Student: What is the target, and where does the binder sit?

Tutor: It is pyridoxamine 5'-phosphate oxidase from Flavisolibacter, possibly just one domain. A nanobody meets a mostly helical surface and nearby loops. All structures and outcomes here come from computer predictions of that interface, not from measurement.

Student: Here is the target: MIGHLTETECKGFLKKEIVGRIGCSVNDETYVVPVNYLFDGNNIIAHSQEGKKIEMMRLNPKVCFEADDMKTLKNWRSVIAWGTYKEITDDTEKWDTLHNFVNRMMHFKFSETALPPEIMPQRMHPRSGKLKTVVFKIIIDKLTGRYEIEDE

And the starting nanobody: QVQLVESGGGLVQAGGSLRLSCTASGRTGSIIELAWFRQAPGKERDRVSAILSLLNYTWYHDSVKGRFTISRDNAKNTVYLQMNSLKPEDTAVYYCAAYQSIPSDPYGQELYWGQGTQVTVSS

Predicted structure:
């Protein structure tokens, strides 16, 4: 059976997952990258080093986000969010956001060796001296969700 | 349960430097943040600086920006506060603090304190 998730089900799903993908574009160029995220009930919150996706989202803040839990080809859920990129620039808000992000990651019991590259800054940047951490949110305008459950 | 042990306090003349150390032991794998607080006589305990686990992201109170530097040694579970250009106003008991996530409460945290170390800056 294939169906649609309600908005409540979409939000519940986003709260449970910690990895998704951001889709962004500028003119004819499209870009999709994985991201660790936090869902606060209304926004997708993430952090990143400066780089291509941040440059693109600063130029065109209309983005999408996708998360899924593909268990099998016949047992899965997927949520897409459309929204607007906004940087968090206030130092107190950035600190509180990153503190909550770290607390959330601790509850997923990830080891430091299993952490996504976006959490371990400076890891794969051979030519930069210093990269600043950008904290941002996607203000969600629209949520859609789909699922498949095997009928047996 | 986290135990915190501070060291490095003492008496120093204005303009001088001190380096504080704090070593965390016990259940340190879920520490969210390590911070330095200070309490001057008759005042409340104020946050001076902090560093997040996992991200190495730092914060400083405006009164110490440019003079104090927080750092950590992940292998030793130790946080440092390098205090330069010390002023008499920096005189206080300095406390190490740790915020630890609570396994049964996904949004909760516990705050642990060290015993404190005295820093005295003379004119």
């Amino acid at each position: 059976m294939i169906g649609h998730l309600t908005e409540t089900e979409c939000k519940g799903f986003l709260k449970k997952e910690i990895v998704g993908r951001i889709g962004c574009s500028v003119n004819d160029e499209t870009y999709v990258v994985p991201v660790n995220y936090l869902f606060d009930g209304n926004n997708i919150i993430a952090h990143s080093q400066e780089g291509k996706k941040i440059e693109m989202m600063r130029l065109n803040p209309k983005v999408c986000f996708e998360a899924d839990d593909m268990k099998t080809l016949k047992n899965w859920r997927s949520v897409i969010a459309w929204g607007t990129y906004k940087e968090i620039t206030d130092d107190t808000e950035k600190w509180d956001t990153l503190h909550n992000f770290v607390n959330r990651m601790m509850h997923f019991k990830f080891s430091e060796t299993a952490l996504p590259p976006e959490i371990m800054p400076q890891r794969m940047h051979p030519r930069s001296g210093k990269l600043k951490t950008v904290v941002f949110k996607i203000i969600i305008d629209k949520l859609t969700g789909r699922y498949e459950i095997e009928d047996e | 349960q986290v135990q915190l042990v501070e060291s490095g306090g003492g008496l120093v003349q204005a303009g001088g430097s001190l380096r504080l150390s704090c070593t965390a032991s016990g259940r340190t794998g879920s520490i969210i943040e390590l911070a330095w607080f200070r309490q001057a006589p008759g005042k409340e305990r104020d946050r001076v600086s902090a560093i997040l686990s996992l991200l190495n992201y730092t914060w400083y109170h405006d009164s110490v920006k440019g003079r104090f530097t927080i750092s950590r040694d992940n292998a030793k579970n130790t946080v440092y506060l390098q205090m330069n250009s010390l002023k008499p106003e920096d005189t206080a008991v300095y406390y190490c603090a740790a915020y630890q996530s609570i396994p049964s409460d996904p949004y909760g945290q516990e705050l642990y304190w060290g015993q404190g170390t005295q820093v005295t800056v003379s004119s």

Tutor: We number each chain sequentially, with no antibody scheme. Changed positions are the binder's, and the residues they touch are the target's. Each candidate is compared with the parent sequence, the best so far.

Student: What happens with L to G at position 54, P to R at 106 and Y to R at 107?

Tutor: L54 in CDR2 rests on V102, M106 and L115. In CDR3, P106 meets H107 and Y107 grazes N103. The set is predicted to be harmless but no gain, so the parent stays. The pose shifts: G54 forms a backbone hydrogen bond with I119, and the binder's R27 gains a salt bridge to E112. Lost contacts, including some with W95 and H99, may cancel these gains.

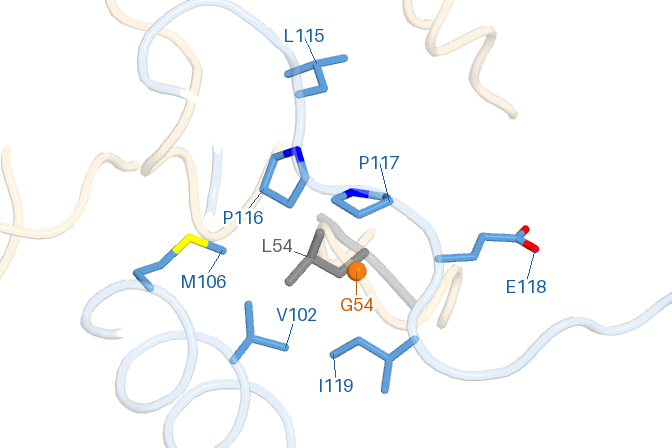
L to G at position 54 near V102, M106 and I119, with the old side chain gray, the new one orange and target residues blue. Throughout, dashed lines are the polar contacts of just the one model drawn; the text goes by what most predictions agree on, which may be fewer bonds.

Student: And G to M at position 29, S to R at 30 and L to E at 52?

Tutor: The first two, in CDR1, only brush M106, while L52 in CDR2 nestles against W95, L98 and H99. This candidate is far less likely to bind, by the model, and finds no reliable pose. Burying a charge against that largely hydrophobic patch is a plausible cause, though the other changes may contribute.

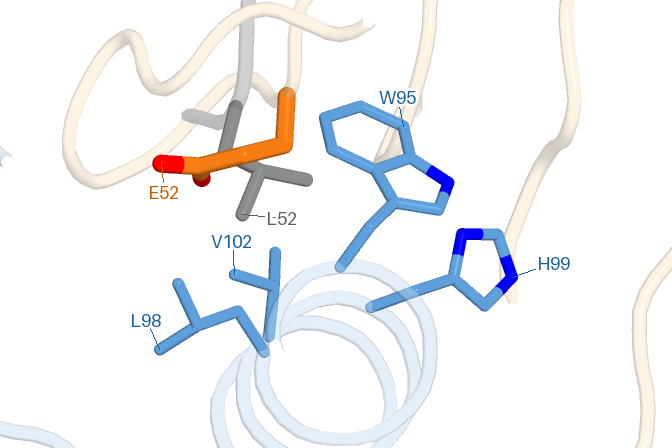
L to E at position 52, beside target W95, L98 and H99.

Student: What about E to A at position 33 alone?

Tutor: E33 in CDR1 lies against W95 and H99, hydrogen bonding to the latter. The change is predicted to be helpful, and this becomes the parent sequence. A33 still touches W95, and the binder's W59 gains a hydrogen bond to T92. Perhaps confining a carboxylate here costs more than its hydrogen bond repays.

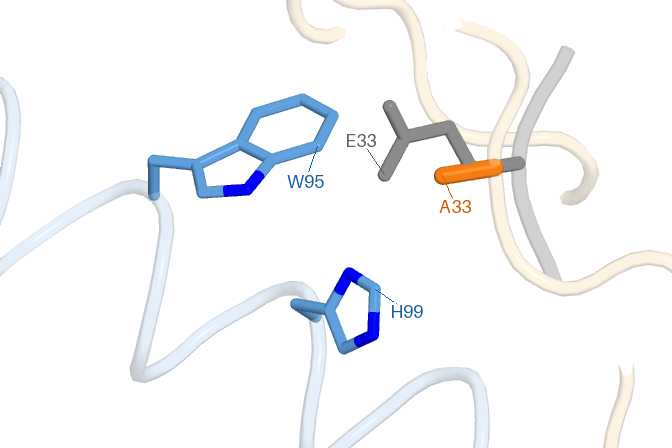
E to A at position 33, with target W95 and H99.

Student: How about I to V at position 32, L to Y at 55 and S to H at 101?

Tutor: I32 contacts H99, V102 and N103, and L55 contacts V102. S101 in CDR3 only skims N103, M106 and H107. By the model, this candidate is more likely to bind, so all three carry forward. V32 keeps the same partners, while Y55 also reaches P121 and M124. H101 hydrogen bonds to N103 and leans on M106, H107 and F110. The rings probably fill unused space, but no change can be credited alone.

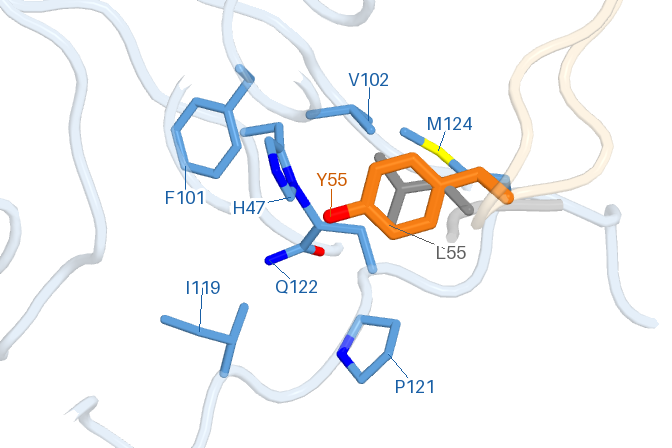
L to Y at position 55, among target V102, P121 and M124.

Student: What of S to W at position 53, N to G at 56 and E to R at 110?

Tutor: In CDR2, S53 lightly touches V102 and M106, and N56 brushes H125. E110 in CDR3 has no lasting partner. Together the changes are predicted to be helpful, giving a new parent. None of the new residues holds a steady target contact, although the backbone of the binder's Y57 gains a hydrogen bond to W95. The contacts leave this gain largely unexplained.

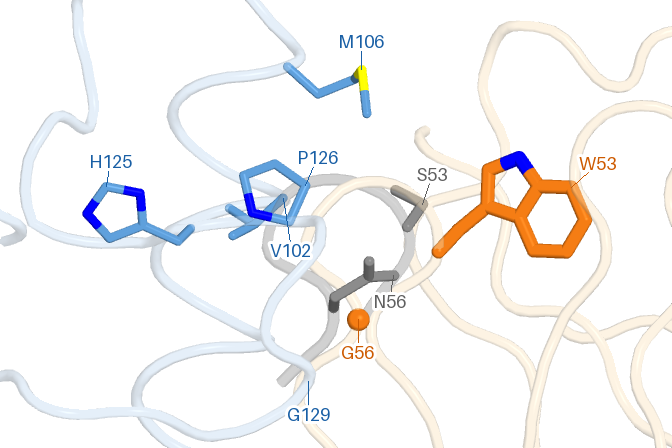
N to G at position 56 and S to W at 53, near target V102, M106 and H125.

Student: Suppose we take V to I at position 32, A to E at 33 and Y to L at 55?

Tutor: V32 sits on H99, V102 and N103, A33 on W95 and H99, and Y55 on V102, P121 and M124. These reversions are predicted to be very harmful. E33 hydrogen bonds to W95 and H99, but L55 misses M124, and the binder's R47, Y57 and W59 each lose a contact. The glutamate may disturb its neighbours, consistent with the earlier benefit of alanine.

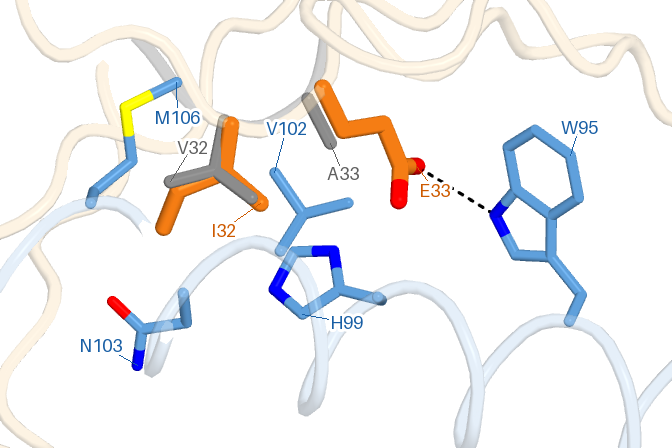
V to I at position 32 and A to E at 33, facing target W95, H99 and V102.

Student: And Y to D at position 57, P to L at 106 and Q to R at 109?

Tutor: Y57 bonds to W95 through its own backbone, P106 touches H107, and Q109 in CDR3 hydrogen bonds to H99 and touches N103. The model rates this candidate less likely to bind. Yet D57 keeps the backbone bond, L106 adds F108, and R109 adds a hydrogen bond to N100. The contacts don't explain the drop, though a charge at 57 may be unwelcome.

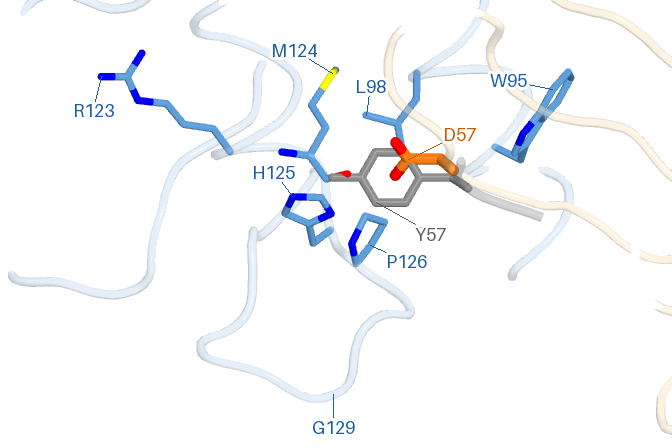
Y to D at position 57, near target W95, L98 and H125.

Student: What does Y to R at position 57 do by itself?

Tutor: It replaces the CDR2 tyrosine whose backbone bonds to W95. The prediction is that it is severely harmful, with no dependable pose. Any residue could offer that backbone, so the side chain evidently matters. A long cation may fit poorly near the target's K94 and K130.

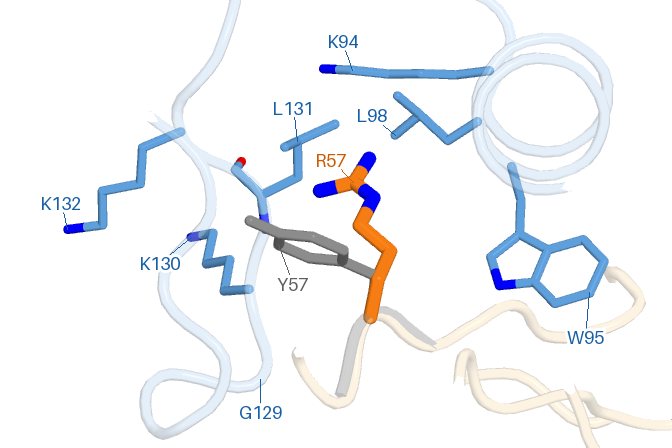
Y to R at position 57, overlaid on the parent's pose near target K94, W95 and K130.

Student: What about V to N at position 32, L to M at 52 and Y to F at 107?

Tutor: V32 covers H99, V102 and N103, and L52 covers W95, L98 and H99. Y107 now lies on K15, L38 and R104, hydrogen bonding to R104 and the K15 backbone. This combination is predicted to be harmful. M52 keeps its partners, and N32 hydrogen bonds to H99 and N103 but leaves V102. F107, lacking the hydroxyl, loses both those tyrosine bonds and the L38 contact. Either position's losses could be responsible.

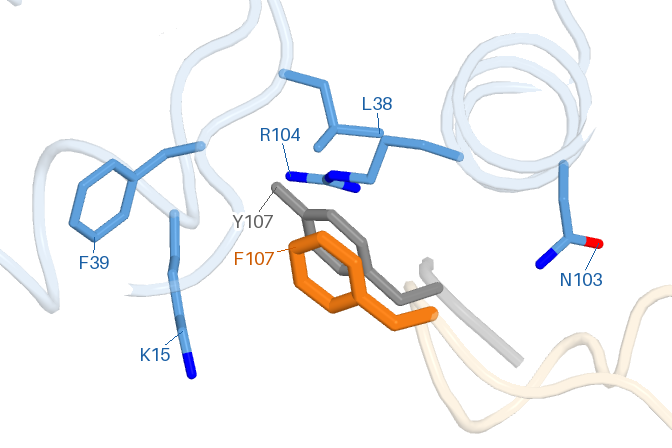
Y to F at position 107, beside target K15, L38 and R104.

Student: How do S to F at position 30, L to W at 54 and T to F at 58 fare?

Tutor: S30 rests on F110, while L54 just grazes K109 and T58 grazes W95. Binding is about equally likely, by the model, so the parent stays. F30 meets K109, S111 and E112, W54 meets M106 and P116, and F58 still hardly reaches W95. Extra bulk at these apparently peripheral positions seems tolerated but unrewarded.

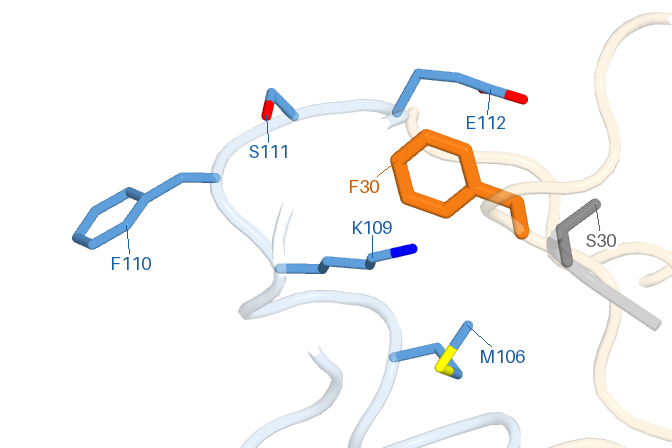
S to F at position 30, near target K109, F110 and E112.

Student: And I to W at position 31, Y to L at 99 and H to Y at 101?

Tutor: I31 brushes M106, and the binder's Y99 lies on the target's H99. H101 hydrogen bonds to N103 and the H107 backbone, and touches M106. This candidate is much less likely to bind, by the model, with no trustworthy pose. Tyrosine may be unable to reproduce histidine's compact bonding, but the other changes could also be to blame.

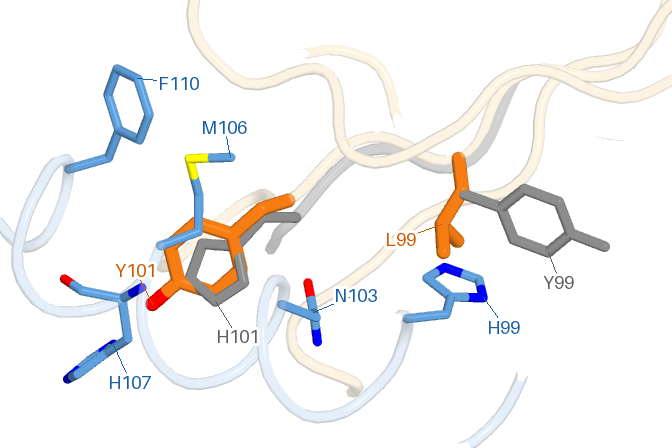
H to Y at position 101 and Y to L at 99, overlaid on the parent's pose near target H99, N103 and H107.

Student: What about A to V at position 50, L to H at 52 and P to T at 106?

Tutor: A50 sits against W95, L52 against W95, L98 and H99, and P106 against H107. The predicted effect is very harmful, and no pose is convincing. Valine may crowd W95, or a polar ring may suit the leucine's niche poorly.

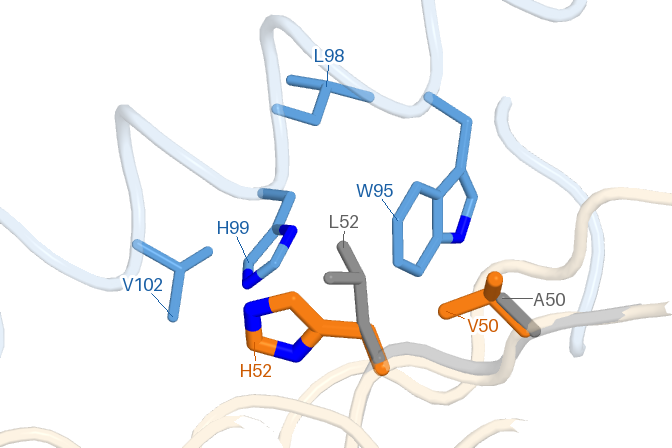
L to H at position 52 and A to V at 50, overlaid on the parent's pose near target W95 and L98.

Student: And V to M at position 32 alone?

Tutor: The valine contacts H99, V102 and N103. Methionine is predicted to be harmful. It keeps those partners, but the binder's Q109 no longer packs against H99. A longer, more flexible chain probably fits this spot less neatly.

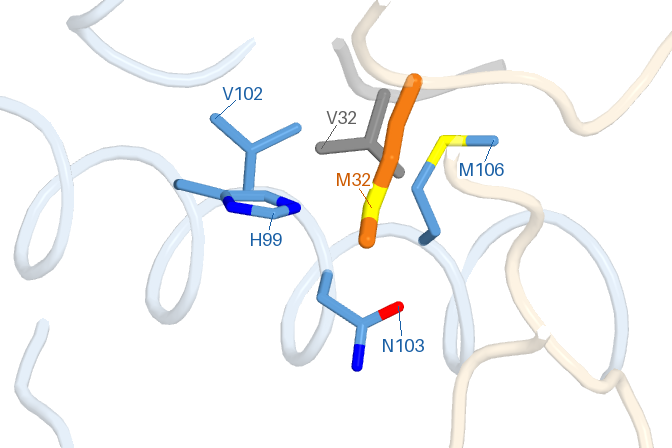
V to M at position 32, with target H99, V102 and N103.

Student: What follows from I to V at position 51, L to N at 52 and Y to R at 57?

Tutor: All three adjoin W95: I51 faintly, L52 along with L98 and H99, and Y57 through its backbone. By the model, binding is far less likely, and no credible pose emerges. R57 did this alone, so we learn little about the other two.

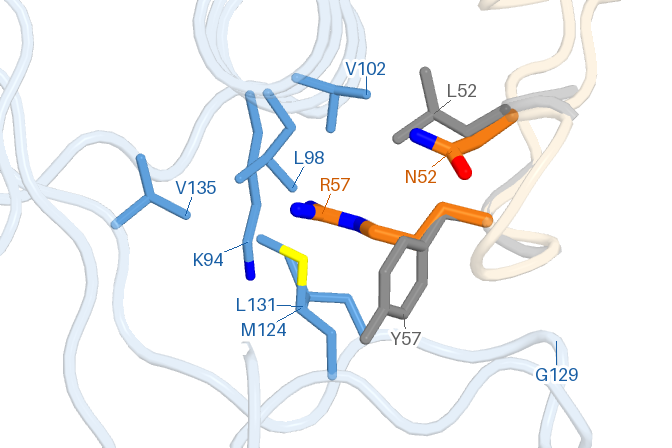
Y to R at position 57 and L to N at 52, overlaid on the parent's pose near target K94, L98 and V102.

Student: How about V to I at position 32, A to E at 33 and Y to L at 57?

Tutor: V32 touches H99, V102 and N103, A33 touches W95 and H99, and Y57 has its backbone bond to W95. The changes are predicted to be harmful. The pose shifts, L57 merely packs against W95, and the binder's G108 loses its bond to N103. E33 again hydrogen bonds to W95 and H99, suggesting that those bonds are poor compensation.

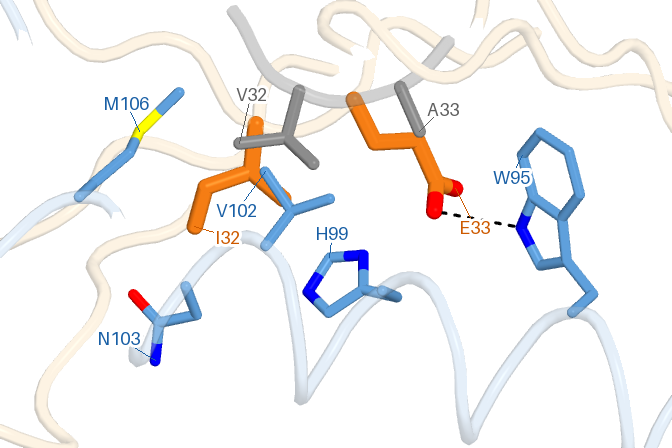
V to I at position 32 and A to E at 33, near target W95, H99 and M106.

Student: Which design is best overall?

Tutor: The fifth candidate, carrying V32, A33, W53, Y55, G56, H101 and R110. Its interface is confidently predicted, and by the model it is far more likely to bind than the start: QVQLVESGGGLVQAGGSLRLSCTASGRTGSIVALAWFRQAPGKERDRVSAILWLYGYTWYHDSVKGRFTISRDNAKNTVYLQMNSLKPEDTAVYYCAAYQHIPSDPYGQRLYWGQGTQVTVSS

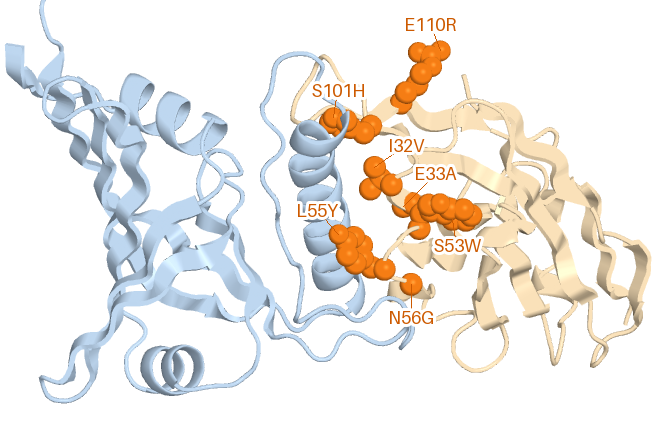
The final complex, with the target pale blue, the binder pale orange and changed side chains as orange spheres.

Student: So what does this target want?

Tutor: The predictions favor close, uncharged packing along the target's helical stretch from W95 to H107. That means compact V32 and A33, small A50 and hydrophobic L52 in the binder, with Y55 reaching the target's P121 and M124. They also favor the binder's Y57 and polar rings in CDR3: H101 bonding to N103, and Y107 to K15 and R104. The binder's W59 and Q109 add hydrogen bonds to T92 and H99.

They disfavor glutamate at 33, methionine at 32, arginine at 57 and probably polar residues at 52. Only the first three are tested singly, so the other preferences are less certain, and added contacts alone do not ensure better predicted binding.